User: How does a binder grip a surface where acidic side chains lie among exposed hydrophobic patches? My target is a DUF7344 domain-containing protein from Natronoarchaeum, and my binder is a nanobody.

Target: MVGTTTDTAAIAPLAHERRRTVLRRLREYGMPMTLADLADEVVGSENDEPVPELSGEEVTRVAARLHHVDLPKLAEAGFLTYDLQTNVVRLSERGETFDYETIPMAMP

Starting nanobody: QVQLVESGGGLVQPGGSLRLSCAASGFTFSESAMYWVRQAPGKGPEWLSHMFGLTDYKKYTDSVKGRFTISRDNAKNTLYLQMNSLKPDDTAVYYCVARVDGDTIKRYWGQGTQVTVSS

Structure prediction before any mutation:
């Protein structure tokens, strides 16, 4: 059991690089994105691949993981909202302003 | 089923302009992310620009930013690329690409239109 503060537990969802990539891309675009838009950005970033070379099968697989795992965890932590009826993902105020490139000393 | 037909290519002198069109059918155009890609002789495909279906956000690669403008007309199911200040290095086959988001995410390519920039 790690003897760290609640800060570690509050940032645990962001220990996953893919989830930081999701927030970074939403912040860079500054607007809502669909699940498929995000999956493209994630695959392109993780593989360092240009758009013309992206595999549709890989994008589909990443979209499924985002849908079932990563987006729900980010939403539970208050970084974004994910509308399951429209598949639209929107950055929250916390997601827009949180400094996920450092380890915060305190979290809400 | 999905069809993308590019047009508007041709021979133009350096400094000239062309407007490419991409007529789309067989999918819900207004919801689809749309891309322009070109392939010059002896090179791999190069992404130039795209638009998401959700918004009118437009993104460009650095080499065409300020010279090319992507747009779409959802009423006509047509994607456009306005190309100004053309250079010999812009010589390539230009492709329209659609990302169609169903149970699987698929990309469809048009057959391309040739653009040649030469004195």
């Amino acid at each position: 059991m790690v003897g760290t503060t609640t800060d570690t537990a509050a940032i645990a969802p962001l220990a996953h690089e893919r989830r930081r990539t999701v927030l970074r891309r939403l912040r860079e675009y500054g607007m809502p994105m669909t699940l498929a838009d995000l999956a493209d950005e994630v695959v392109g970033s993780e593989n360092d691949e240009p758009v013309p070379e992206l595999s549709g099968e890989e994008v589909t697989r990443v979209a499924a993981r985002l849908h079932h795992v990563d987006l729900p965890k980010l939403a539970e932590a208050g970084f974004l909202t994910y509308d399951l009826q429209t598949n639209v993902v929107r950055l929250s105020e916390r997601g827009e302003t949180f400094d996920y490139e450092t380890i915060p000393m305190a979290m809400p | 089923q999905v069809q993308l037909v590019e047009s508007g290519g041709g021979l133009v002198q350096p400094g000239g302009s062309l407007r490419l069109s991409c007529a789309a059918s067989g999918f819900t155009f207004s919801e689809s992310a749309m891309y322009w890609v070109r392939q010059a002789p002896g090179k791999g495909p190069e992404w130039l620009s795209h638009m998401f279906g959700l918004t009118d956000y437009k993104k460009y690669t650095d080499s065409v930013k300020g010279r090319f403008t992507i747009s779409r007309d959802n009423a006509k199911n047509t994607l456009y690329l306005q190309m100004n200040s053309l250079k010999p290095d812009d010589t390539a086959v230009y492709y329209c690409v659609a990302r169609v988001d169903g149970d699987t995410i698929k990309r469809y390519w048009g057959q391309g239109t040739q653009v040649t920039v030469s004195s």

Advisor: It has to cover the nonpolar groups while compensating any carboxylates it takes out of water. The structures and binding effects here all come from computation, so treat them as plausible estimates rather than measurements. Numbering is sequential along each chain and follows no antibody scheme. Each trial is compared with the baseline, the best design so far.

User: What should I expect from Y57V with R107Y?

Advisor: Expect stronger binding, probably. In CDR3, Arg107 forms a salt bridge with target Asp40 and touches target Leu54. Tyr107 hydrogen-bonds to the same acid and extends the packing to target Gly56 and Val59. In CDR2, the smaller Val57 keeps target Tyr29 but loses Met31, while binder His50 gains a hydrogen bond to target Glu41. The ring's broader coverage may explain the gain, though neither mutation is isolated. Both enter the baseline.

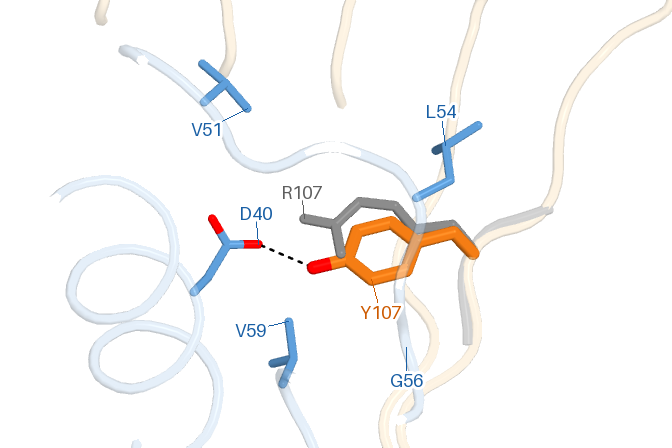
R107Y beside target Asp40, Leu54 and Val59, with the old side chain gray, the new one orange and target residues blue. These views use one predicted model apiece and draw its polar contacts as dashes; a bond that most other predictions lack is treated as absent in the text.

User: Does binding survive Y35K with R99H intact?

Advisor: No, it is predicted to weaken greatly. Tyr35 hydrogen-bonds to target Asp40, and Arg99 forms salt bridges with target Asp37 and Asp40. The variant has no reliable placement. Histidine is shorter than arginine and mostly neutral, so it plausibly serves those acids poorly, but either mutation could be responsible.

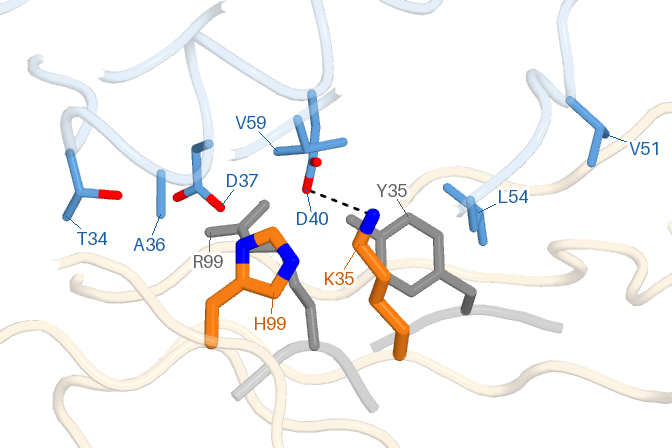
Y35K and R99H near target Asp37, Asp40 and Val51.

User: Is F52Y with L54F worth synthesizing for tighter binding?

Advisor: Probably not, as predicted binding is about the same. Tyr52 keeps most of the phenylalanine's packing and adds hydrogen bonds to target Asp40 and Glu41. Binder Leu54 touches target Met33 and Thr34, whereas Phe54 keeps only Thr34. The effects may cancel or both be small, and the baseline stays.

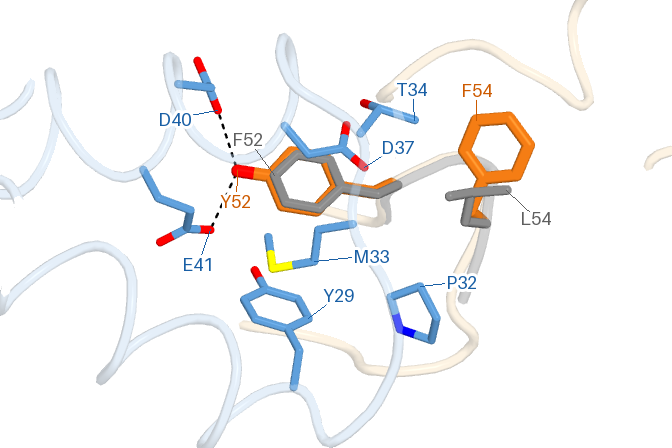
F52Y and L54F with target Met33, Thr34, Asp40 and Glu41.

User: Does R99W lose or gain affinity?

Advisor: It loses a great deal of predicted affinity. Arg99 rests against target Ala36 while pairing with two aspartates, and with tryptophan there is no dependable bound arrangement. A bulky, neutral ring presumably cannot replace a flexible cation between neighboring acids.

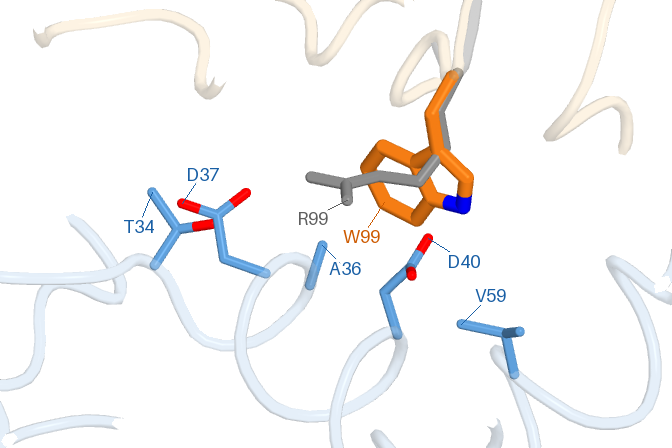
R99W laid onto the earlier design's pose, near target Ala36, Asp37 and Asp40.

User: Does Y35H tighten or loosen the modelled complex?

Advisor: It loosens the modelled complex. His35 touches target Leu54 but gives up tyrosine's hydrogen bond to target Asp40 and its contact with Val51. Binder Tyr107 also loses target Val59. The shorter ring probably cannot reach the acid.

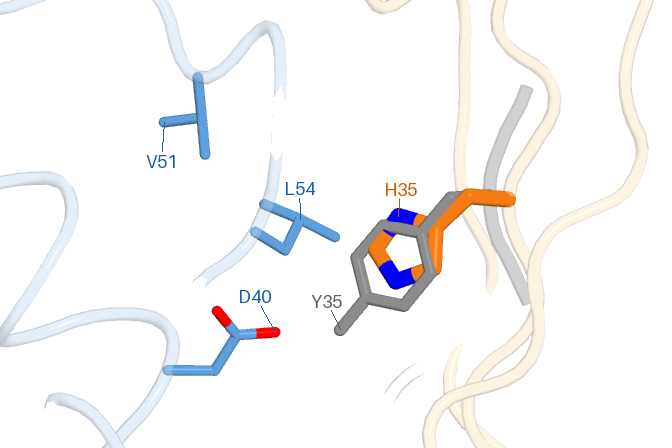
Y35H with target Asp40, Val51 and Leu54.

User: What would you expect from T55N?

Advisor: Stronger binding is predicted. Like threonine, Asn55 lies against target Met31, but it also hydrogen-bonds to the backbone of target Pro32. Binder Leu54 now touches that proline too. The amide's extra reach seems to fasten CDR2 to this target loop, and T55N joins the baseline.

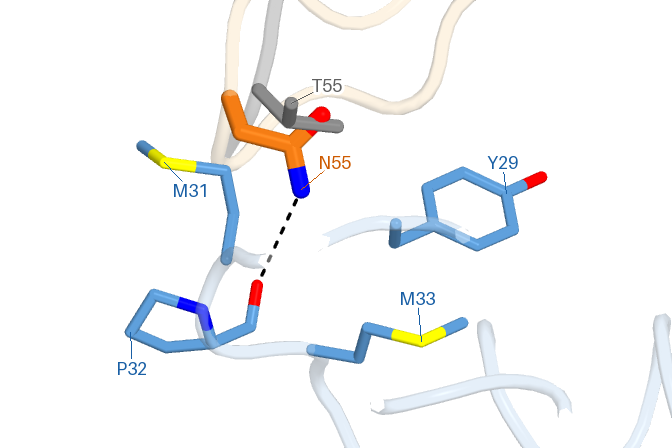
T55N beside target Met31, Pro32 and Met33.

User: Does binding come through L54R with N55L intact?

Advisor: No, predicted binding weakens. Binder Leu54 nestles among target Pro32, Met33, Thr34 and Val88, a patch that arginine only grazes. Leu55 touches target Tyr29 and Met31, but its side chain cannot hydrogen-bond to the target backbone. A new salt bridge from binder Lys59 to target Glu28 apparently falls short of compensating.

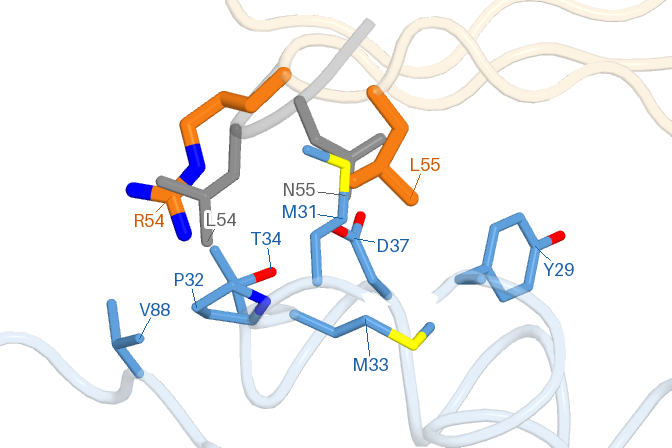
L54R and N55L with target Met31, Pro32, Thr34 and Val88.

User: Would D103Q with I105T be worth making?

Advisor: No, it is expected to bind far worse. Ile105 covers target Ala36 and Val59 and makes a backbone hydrogen bond to Thr60, whereas Thr105 merely brushes target Gly56 and Thr60. Position 103 goes from a marginal touch on target Thr60 to no lasting contact, and binder Trp47 loses target Pro52. Lost hydrophobic coverage is a plausible cause, but this pair cannot separate the mutations.

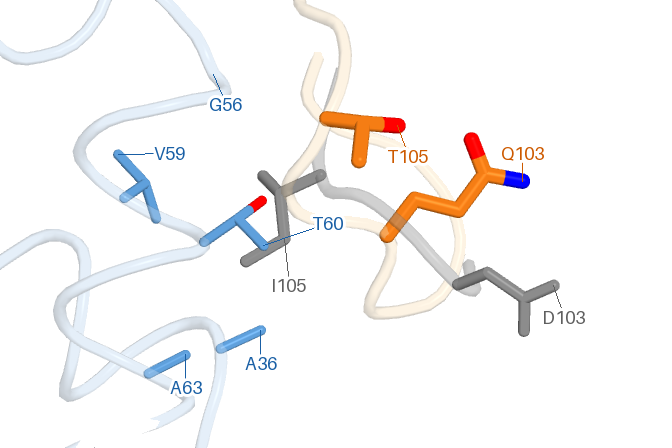
D103Q and I105T near target Ala36, Val59 and Thr60.

User: What happens to affinity with Y35D and F52S?

Advisor: Predicted affinity falls sharply. Asp35 keeps none of tyrosine's contacts and brings negative charge toward an acidic surface. Phe52 spans target Tyr29, Met33, Asp37 and Glu41, while Ser52 offers only a hydrogen bond to Tyr29. New contacts elsewhere, including a salt bridge from binder Lys59 to target Glu41, seem unable to replace the two rings.

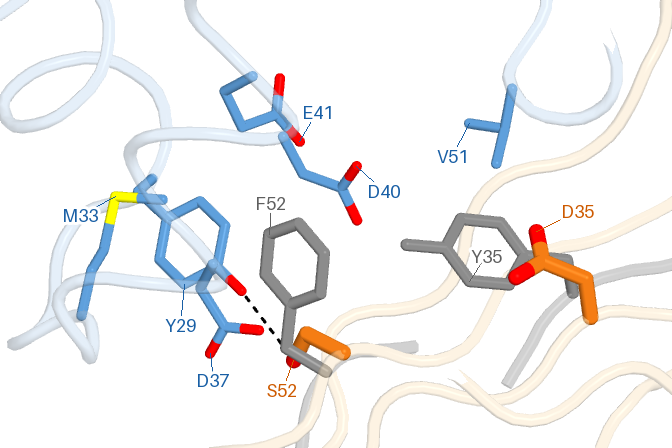
Y35D and F52S with target Tyr29, Met33, Asp40 and Val51.

User: Does F52Y alone tighten or loosen the complex?

Advisor: Neither, as modelled binding is about the same. Tyr52 preserves the ring's packing and adds hydrogen bonds to target Asp40 and Glu41. These may only repay the cost of stripping water from the polar groups. The baseline keeps Phe52.

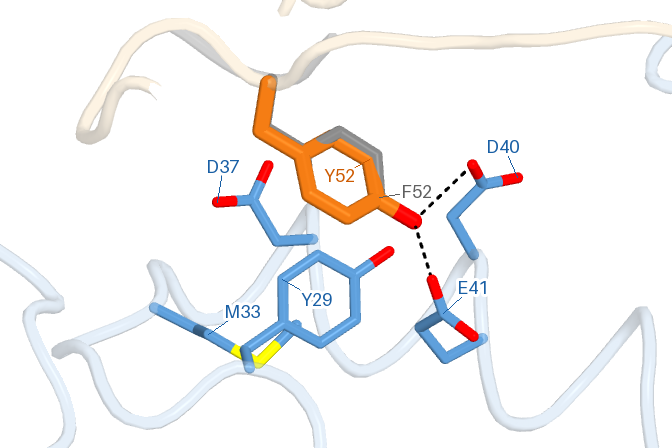
F52Y among target Tyr29, Met33, Asp40 and Glu41.

User: What should I expect from I105T alone?

Advisor: Expect weaker binding. Thr105 again gives up isoleucine's hold on target Ala36, Val59 and Thr60. Binder Thr104 takes over those contacts, but others disappear, including binder Trp47 against target Pro52. Threonine is probably too small and polar for this spot. The drop is milder than with D103Q included, suggesting that D103Q adds a cost the contacts do not explain.

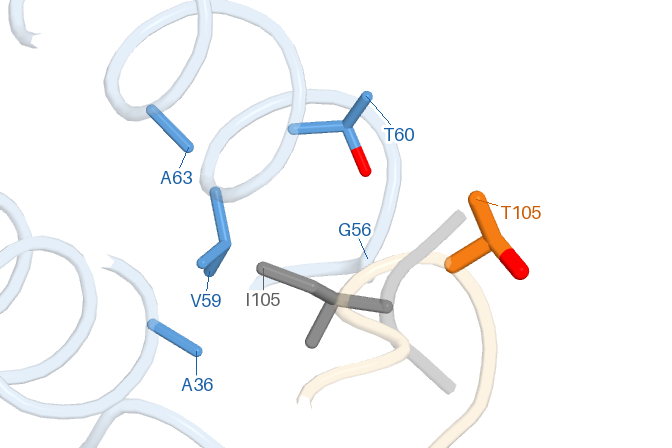
I105T beside target Ala36, Gly56, Val59 and Thr60.

User: Does binding survive F52N with I105W?

Advisor: No, it is predicted to weaken severely. No trustworthy complex emerges, so the new contacts are unknown. Asparagine removes the ring lying against target Tyr29 and Met33, and tryptophan may be too large for isoleucine's place by target Ala36 and Val59. Either could account for the loss.

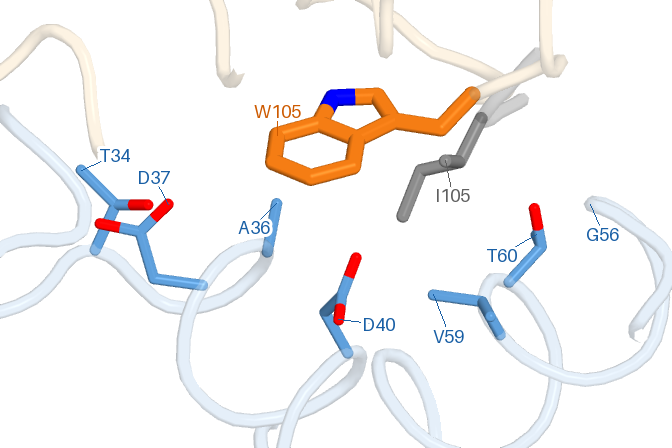
I105W laid onto the earlier design's pose, near target Ala36, Val59 and Thr60.

User: Is T104I worth synthesizing?

Advisor: Probably not, since predicted binding looks unchanged. Threonine and isoleucine both just skim target Thr60, so the added hydrophobic surface seems to find little to cover.

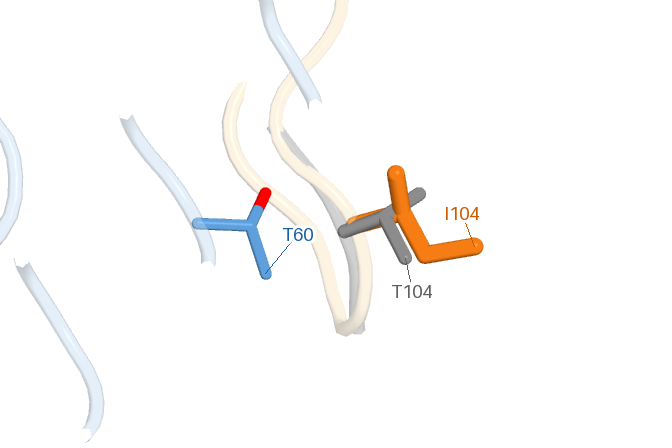
T104I beside target Thr60.

User: Does T104S change affinity?

Advisor: No, predicted affinity is roughly preserved. Serine makes the same glancing contact with target Thr60, suggesting that threonine's methyl group contributes little. The baseline keeps Thr104.

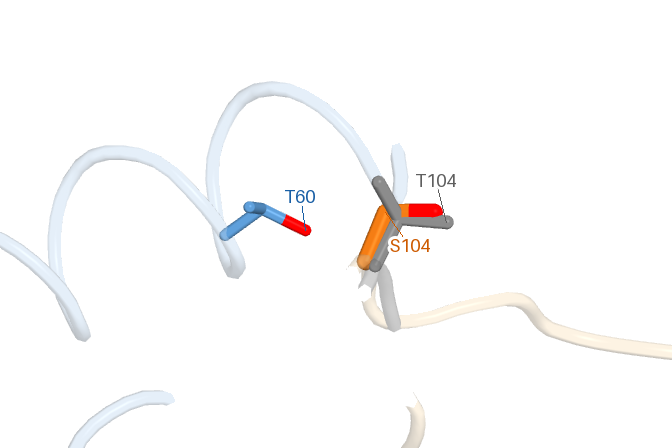
T104S beside target Thr60.

User: Do N55T and V57Y together tighten or loosen the complex?

Advisor: They loosen the modelled complex. Both restore starting residues. Thr55 loses the hydrogen bond to the backbone of target Pro32, and although Tyr57 still meets target Tyr29, neither position keeps target Met31. Binder Phe52 also loses target Met33. This agrees with the earlier benefit of Asn55, but leaves the separate effect of position 57 unsettled.

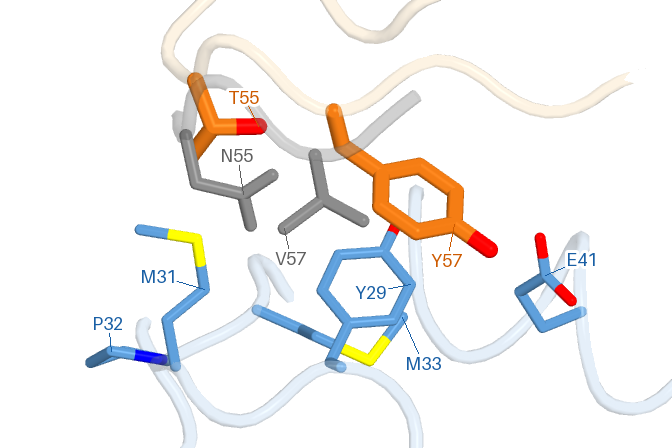
N55T and V57Y with target Tyr29, Met31 and Pro32.

User: What would you expect from F52Y with V97M?

Advisor: Expect stronger binding, probably. Val97 has no persistent target contact, whereas the longer Met97 reaches target Val51. Tyr52 retains the ring's packing and hydrogen-bonds to target Glu41. Binder Pro45 gains contact with target Pro52, and binder Tyr107 with target Leu54 and Ser55. Because F52Y alone changes little on this baseline, V97M likely drives the gain, perhaps in cooperation with it. Both are carried forward.

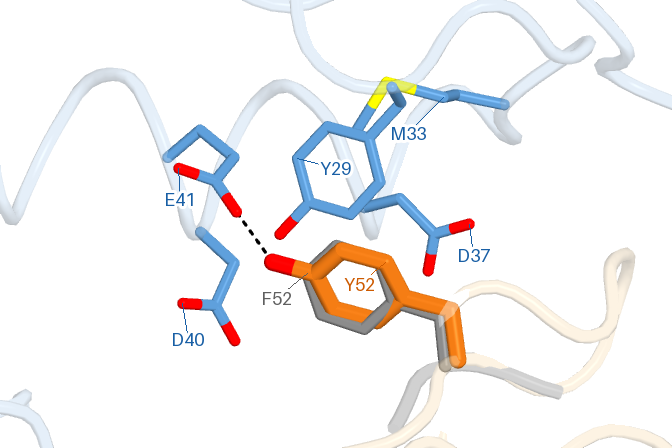
F52Y with target Tyr29, Met33, Asp37 and Glu41.

User: Which design is best overall?

Advisor: The one carrying F52Y, T55N, Y57V, V97M and R107Y. It is predicted to bind far better than the starting nanobody, with a confidently modelled interface.

Final nanobody: QVQLVESGGGLVQPGGSLRLSCAASGFTFSESAMYWVRQAPGKGPEWLSHMYGLNDVKKYTDSVKGRFTISRDNAKNTLYLQMNSLKPDDTAVYYCMARVDGDTIKYYWGQGTQVTVSS

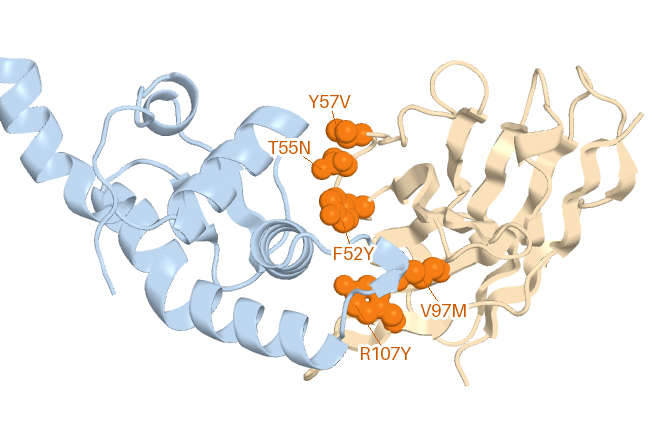
The whole final complex, with the target pale blue, the binder pale orange and side chains that differ from the start as orange spheres.

User: What does this target want from a binder?

Advisor: At the acidic center, the predictions favor Arg99 pairing with target Asp37 and Asp40, and tyrosines at 35 and 107 that hydrogen-bond to Asp40 while covering nearby nonpolar surface.

In CDR2, they favor phenylalanine or tyrosine at 52, leucine at 54 against the target loop, and asparagine at 55 to reach that loop's backbone. In CDR3, they favor hydrophobic side chains of suitable length, with Met97 on target Val51 and Ile105 on target Ala36 and Val59. Framework residues Val37, Pro45, Trp47 and Trp109 surround target Pro52, though no trial varies them.

Binder position 104 tolerates both substitutions tried. The predictions argue against shortening Tyr35, replacing Arg99 with a neutral ring or making position 105 small and polar. Less directly, through paired mutations, they also discourage removing the ring at 52 or putting arginine at 54.